Side-chain edits in an antibody Fv against an SseB-like protein

The target was a type III secretion system SseB-like protein from Pseudonocardiaceae. Its site consisted mainly of two helical stretches and the loop between them.

Target sequence: MLMREPGLLGELVRRLNLAGGQAAYHSEEGVLVITAWRDDQLEPPVRLFVDESALEQHLPLLYSDAAALWPNSDRVAGAFNLLSVHIEETVLTRKPGQTDLVLDRDGRVPEWVRPGDGT

Starting Fv: VH: QVQLVQSGAEVKKPGSSVKVSCKASGGIFRIYAYSWVRQAPGQGLEYLGWIVPRLDETKYNEKFKGRVTITADKSTSTAYMELSSLRSEDTAVYYCARRALIKDKSGTWDYYWGQGTMVTVSS VL: DVVMTQSPLSLPVTLGQPASISCRSSQSLVDDYGFSYLYWFQQRPGQSPRRLIYKVSNRDSGVPDRFSGSGSGTDFTLKISRVEAEDVGVYYCMQSFEIPRTFGQGTKLEIK

Structure prediction before any mutation:
Amino acid sequence: MLMREPGLLGELVRRLNLAGGQAAYHSEEGVLVITAWRDDQLEPPVRLFVDESALEQHLPLLYSDAAALWPNSDRVAGAFNLLSVHIEETVLTRKPGQTDLVLDRDGRVPEWVRPGDGT
Amino acid sequence: QVQLVQSGAEVKKPGSSVKVSCKASGGIFRIYAYSWVRQAPGQGLEYLGWIVPRLDETKYNEKFKGRVTITADKSTSTAYMELSSLRSEDTAVYYCARRALIKDKSGTWDYYWGQGTMVTVSS
Amino acid sequence: DVVMTQSPLSLPVTLGQPASISCRSSQSLVDDYGFSYLYWFQQRPGQSPRRLIYKVSNRDSGVPDRFSGSGSGTDFTLKISRVEAEDVGVYYCMQSFEIPRTFGQGTKLEIK
């Protein structure tokens, strides 16, 4: 059964999958896992760590950028479409060893976590 | 260097269709939005719609519902606009415009217009 | 459709003098976060349009600082502090708050 009012993370997963990703949220680990993009399997998978409060803080700016393309009636969808573009380009240009991706308070774009950077 | 090159001028009869092409060079075709705007002789600008090829998403001006179709061919880096059931009032220069989906390092978006394609509808 | 009304439609200006163009929308262009979706384009004679100002007051890359935009809600203004010969052309406002995006009628700026 479709959720009536999905959260921001649910909307992000939906948009990634519409854009060609195979993304799922793993609630026990608090991580969004992307196993493929279009016809390309991702080995190892990408793990996307999303700070929902950061996403909420940046939503007005994401919306404002999207409104130049998407009208007011589609502005939420447009904002998540632009975010999915950033995520896809980051995933598709990853280097060997890049597996963990963070969207946090400082970024409107995802950034790779270096191996061993647990702080 | 980024350029948008549009197909050449066309003369059409009422009731026919026209398909205008907009070939992009430079940059990755699918990370842009492509808009179509027309300008009748001596008149202002009128928005037709847009496509985002990466998302296969289009939006149309409802005024042209059922007559305008906007498409893209990623393999040739070309956007298309087709207008059907042409009328004399469709005589105009048709422009494509390209806007990047992602801001560049200067904090702005690339935004370029094609040279325009004159479409003349005469009986 | 959102109607965009420009005034004046014709604007003869002496070289070096300021110019001001008004744009009014038939409805508010401001969102819940206070951003307004009003844009200004310039079309020089024989050329394709180019964007000058996005979201009311932000100059596009390569646009001289003598161009400025202001306003909110339904009333917006483009100002040129000192008109130069290269500023001749037609200026359009455009809204992107609602479908379809709509333009004003245009203001033709000429040197008198």

Numbering runs sequentially along each chain, without an antibody scheme. The target loop included Ala68, Leu69, Trp70 and Pro71, with Asp65 on one flanking helix and Val85, Glu88 and Glu89 on the other. Every structure and binding outcome here came from computation, not experiment. Each trial was compared with the parent, meaning the best design up to that point.

1. The first edit put asparagine in place of light-chain Ser96, which had hydrogen-bonded to the backbone of target Ala67. Computed binding was essentially unchanged, and the parent was kept. Asn96 lay against target Pro71 instead, and light-chain Asp31 gained a salt bridge to target Arg75, while heavy-chain Trp50 lost its hold on target Leu69. The gains and losses probably cancelled.

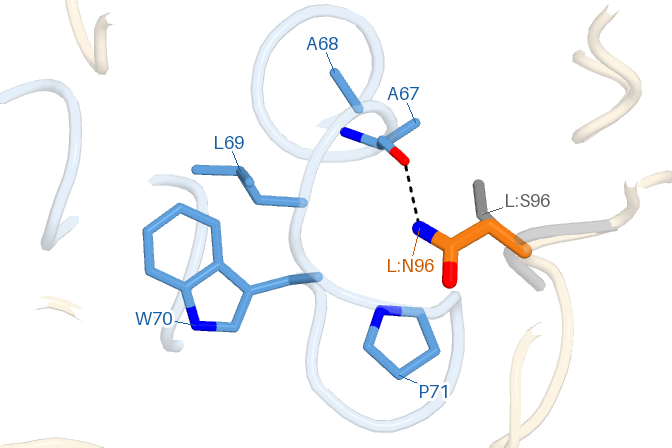
Asparagine (orange) in place of light-chain Ser96 (gray), with target residues Ala67 through Pro71 in blue. Only one of the repeated predictions is pictured each time, with dashes for its possible hydrogen bonds; only those that persist from model to model count as bonds in the text.

2. This trial put leucine in place of light-chain Asp31 and glycine in place of light-chain Asp32. Asp31 had only grazed target Tyr63 and Arg75, whereas Asp32 had formed a salt bridge with Arg75. Predicted affinity decreased, and neither edit was kept. The variant could not be placed reliably on the target. Removing negative charge beside the arginine was a plausible cause, though the two edits were not tested separately.

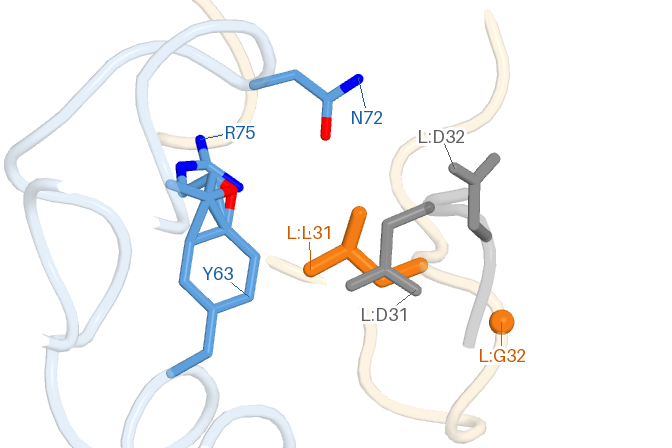
Leucine and glycine in place of light-chain Asp31 and Asp32, near target Tyr63, Asn72 and Arg75.

3. Serine went in place of heavy-chain Arg30, the salt-bridge partner of target Glu88 and Glu89. By the model, this variant was less likely to bind, so the parent stayed. No dependable bound structure emerged. Serine is short and neutral, so it presumably could not replace arginine's long, charged reach toward this acidic patch.

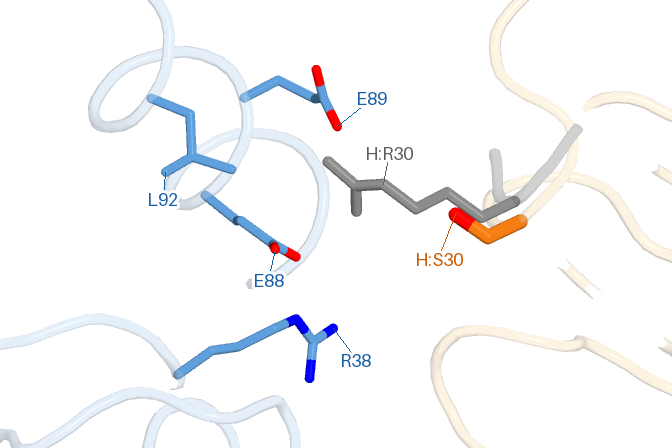
Serine in place of heavy-chain Arg30, overlaid on the parent's pose, with target Arg38, Glu88, Glu89 and Leu92.

4. Histidine was tried in place of both heavy-chain Arg30 and light-chain Phe97. The arginine had paired with target Glu88 and Glu89, and the phenylalanine had rested on target Asn72, with a hydrogen bond between their backbones. Computed binding went down, and both edits were dropped. The binding geometry was uncertain. Histidine is mostly uncharged at neutral pH, so lost charge pairing could explain this result as it could trial 3, although the light-chain edit may also have contributed.

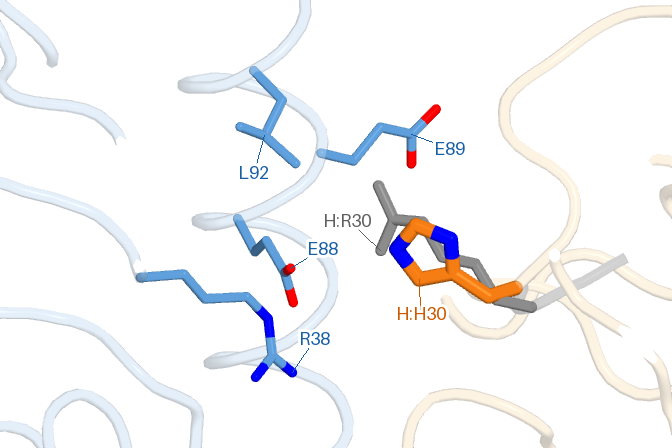
Histidine in place of heavy-chain Arg30, with target Arg38, Glu88, Glu89 and Leu92.

5. Next came asparagine in place of heavy-chain Ile31 and phenylalanine in place of heavy-chain Trp109. Ile31 had scarcely reached target Glu89, and Trp109 had lain against target Asp65. Predicted affinity increased greatly, and this variant became the parent. Asn31 now sat against Glu89, while Phe109 kept the Asp65 contact. Heavy-chain Ile102 also reached Glu89, and heavy-chain Arg54 gained a salt bridge to it while giving up a hydrogen bond to the target Ser84 backbone. A polar amide may have suited the acidic patch better than isoleucine, but neither edit could be credited alone.

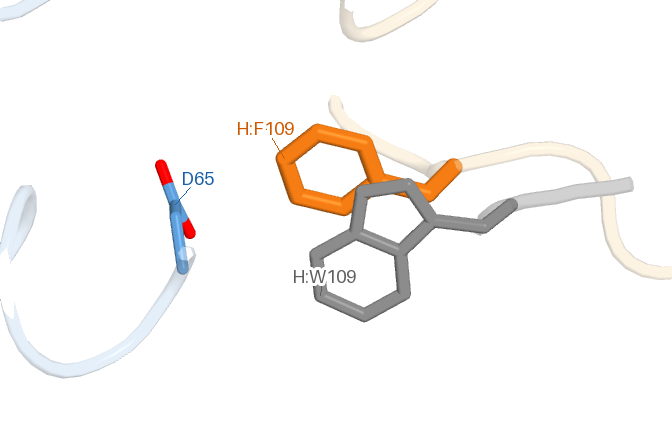
Phenylalanine in place of heavy-chain Trp109, beside target Asp65.

6. Glutamate went in place of heavy-chain Ala33, whose methyl group had touched target Leu69. The edit was predicted to destabilize the complex severely and was discarded. With no trustworthy pose to inspect, the likely explanation was that a larger, charged side chain fitted poorly against leucine, where it would shed water without gaining a polar partner.

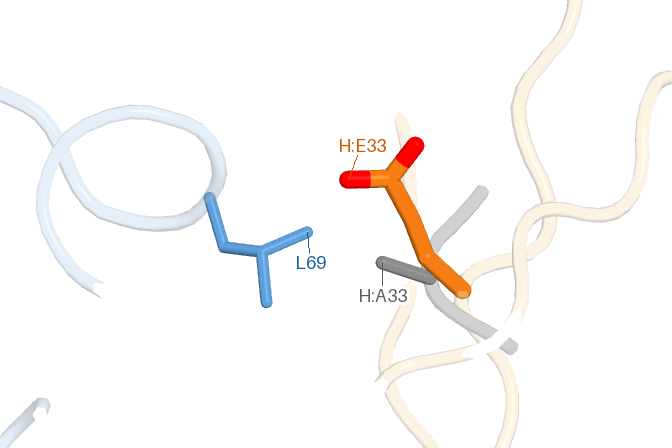
Glutamate in place of heavy-chain Ala33, beside target Leu69.

7. This edit put phenylalanine in place of light-chain Arg101, which had hydrogen-bonded to the backbone of target Ala68 and Leu69 and leaned on Leu69. Computed binding went up, and the edit was carried forward. The ring packed against both residues, and heavy-chain Glu57 picked up a hydrogen bond to target Asn81. Covering this nonpolar stretch with an aromatic ring was apparently worth more than hydrogen bonds from a charged group that is costly to bury.

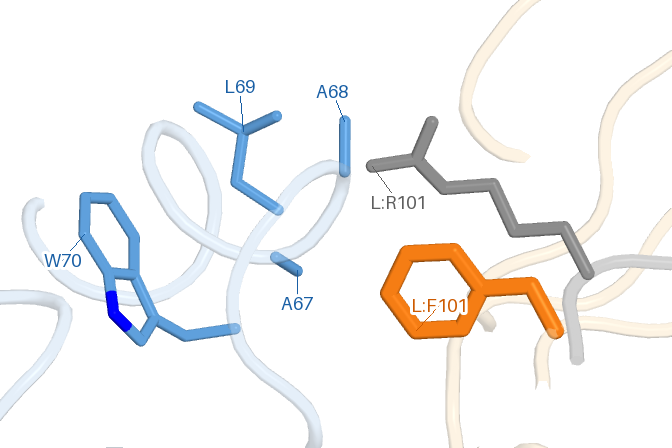
Phenylalanine in place of light-chain Arg101, with target Ala67, Ala68, Leu69 and Trp70.

8. Tryptophan in place of heavy-chain Glu57 was combined with isoleucine in place of light-chain Tyr33. Glu57 had hydrogen-bonded to target Trp70 and Asn81, and Tyr33 had rested on target Pro60. The model made this variant far less likely to bind, leaving the parent as it was. It yielded no reliable arrangement of the complex. Tryptophan cannot accept hydrogen bonds as a carboxylate does, and isoleucine offers proline no flat ring, so either edit or both could have been responsible.

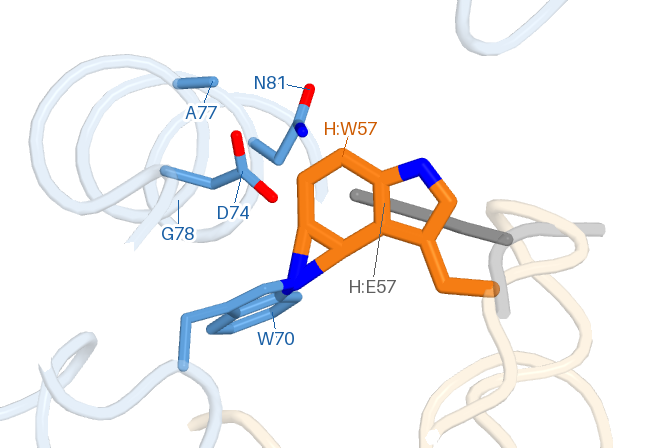
Tryptophan in place of heavy-chain Glu57, near target Trp70, Asp74 and Asn81.

9. The heavy chain received leucine in place of Ala33 and glutamine in place of Ile102. Ala33 had contacted target Leu69, and Ile102 had lain across target Val85, His86 and Glu89. Predicted affinity decreased sharply, and the pair was not kept. Both new side chains retained those partners, but heavy-chain Trp50 lost its contacts with Leu69. Heavy-chain Arg30 also switched from target Glu89 to Glu88 and came close to the like-charged target Arg38. Crowding at position 33 would agree with trial 6, though a more polar residue at 102 might have hurt too.

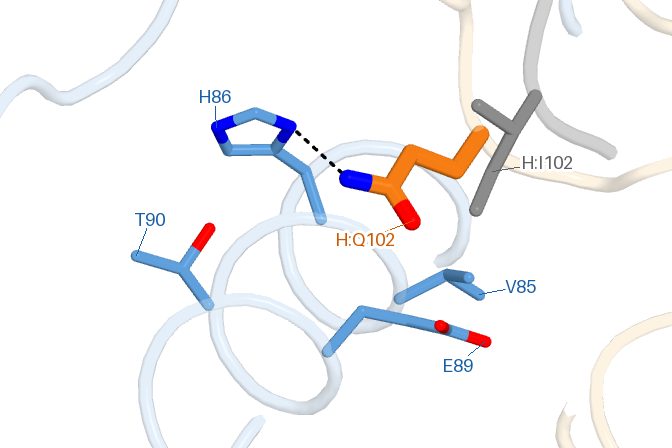
Glutamine in place of heavy-chain Ile102, with target Val85, His86, Glu89 and Thr90.

10. Methionine was put in place of light-chain Tyr37, which had covered target Tyr63, Ser64 and Ala67. Computed binding went down, so tyrosine stayed. Met37 touched target Arg75 instead, while light-chain Asp31 paired with that arginine and light-chain Asp32 hydrogen-bonded to target Asn72. Methionine may have encouraged a less favorable arrangement of this binder loop, but the contacts gave no clear cause.

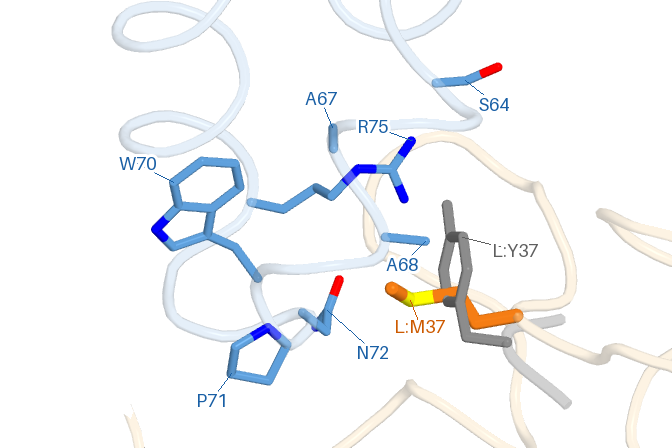
Methionine in place of light-chain Tyr37, near target Ser64, Ala67, Asn72 and Arg75.

11. Glycine then went in place of the same light-chain Tyr37, with its contacts to target Tyr63, Ser64 and Ala67. Predicted affinity held about level, and the parent was retained. Gly37 made no lasting contact, but light-chain Asp31 engaged target Asn72 and Arg75, and heavy-chain Arg99 reached target Ala68, perhaps compensating. Loss of the ring alone therefore seemed an unlikely explanation for the methionine result.

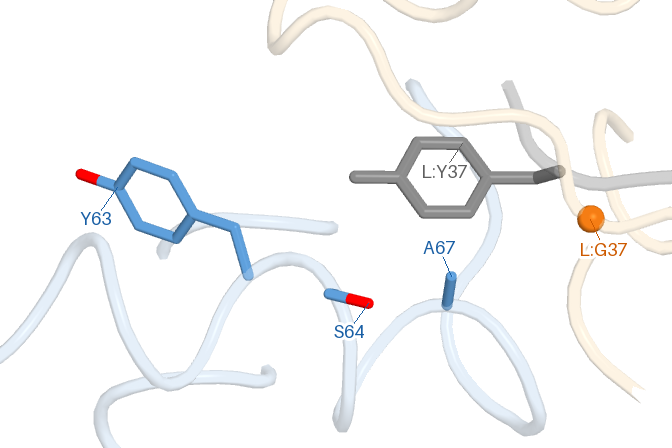
Glycine in place of light-chain Tyr37, with target Tyr63, Ser64 and Ala67.

12. This trial put isoleucine in place of heavy-chain Val52, which had sat against target Trp70. It was predicted to destabilize the complex strongly, and valine was kept. Ile52 still touched Trp70, but heavy-chain Glu57 lost its hydrogen bond to target Asn81, and heavy-chain Arg54 no longer packed against target Glu89. In a tight space, even one extra carbon may have displaced neighboring side chains.

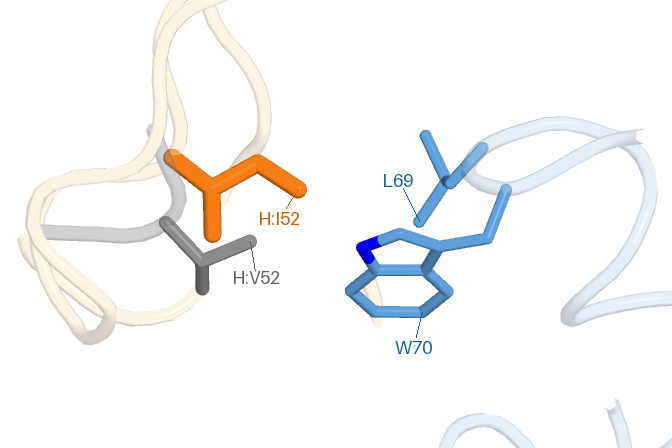
Isoleucine in place of heavy-chain Val52, beside target Leu69 and Trp70.

13. Tryptophan went in place of light-chain Ile99, which had contacted target Pro71. The variant was more likely to bind, by the model, and became the parent. Trp99 stayed on Pro71 and heavy-chain Lys59 joined it there, although some packing against target Ala68 and Leu69 was lost elsewhere. Proline rings stack well on aromatic faces, which probably favored the broad indole.

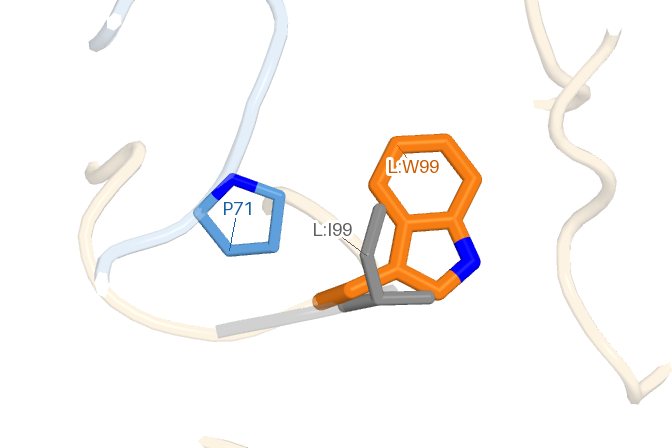
Tryptophan in place of light-chain Ile99, beside target Pro71.

14. Phenylalanine was tried in place of light-chain Tyr39, which had only brushed target Ala67 and Ala68. Computed binding hardly moved, and the edit was not carried forward. Phe39 settled against Ala68, and light-chain Tyr37 reached target Asn72. The hydroxyl at position 39 appeared to matter little.

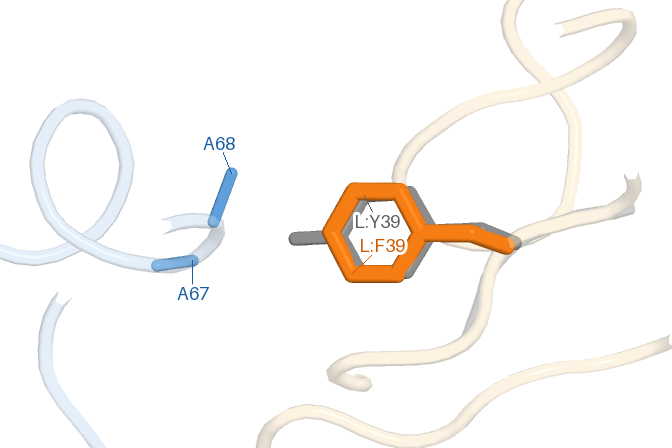
Phenylalanine in place of light-chain Tyr39, beside target Ala67 and Ala68.

The best design overall came from trial 13, with predicted affinity far above that of the start. It carried heavy-chain Asn31 and Phe109 together with light-chain Phe101 and Trp99.

Final Fv: VH: QVQLVQSGAEVKKPGSSVKVSCKASGGIFRNYAYSWVRQAPGQGLEYLGWIVPRLDETKYNEKFKGRVTITADKSTSTAYMELSSLRSEDTAVYYCARRALIKDKSGTFDYYWGQGTMVTVSS VL: DVVMTQSPLSLPVTLGQPASISCRSSQSLVDDYGFSYLYWFQQRPGQSPRRLIYKVSNRDSGVPDRFSGSGSGTDFTLKISRVEAEDVGVYYCMQSFEWPFTFGQGTKLEIK

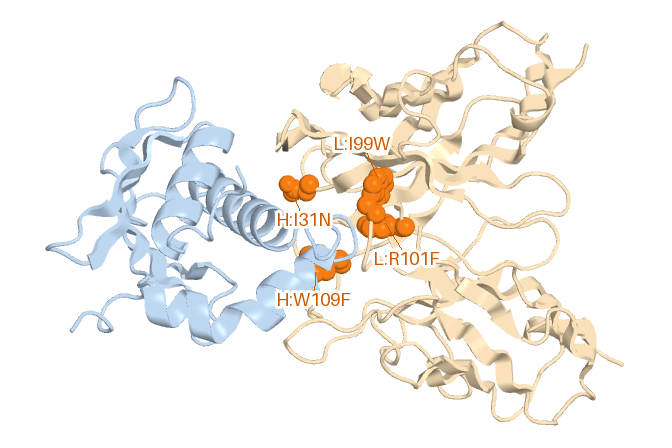
The whole final complex, with the target in pale blue, the binder in pale orange and side chains that differ from the start as orange spheres.

Over the target's central loop, from Ala68 to Pro71, the predictions favored aromatic side chains at light-chain 99 and 101, with heavy-chain Trp50 also covering the loop. Close by, they favored compact nonpolar residues: alanine at heavy-chain 33 and valine at heavy-chain 52.

Around that center, they favored complementary charges and hydrogen bonds. Heavy-chain Arg30 and Arg54 faced the target's Glu88 and Glu89 patch, heavy-chain Glu57 met target Trp70 and Asn81, and light-chain Asp32 paired with target Arg75. Heavy-chain Ile102 added nonpolar packing near target Val85. The evidence for Glu57, Asp32 and Ile102 came from paired edits, as did that for heavy-chain Asn31 and Phe109, while Trp50 and Arg54 were never varied.

The model tolerated light-chain Asn96, Phe39 and Gly37, though not Met37. The main things to avoid, by these predictions, were extra bulk at heavy-chain 33 or 52, charge against target Leu69, and removal of the charged partners around the rim.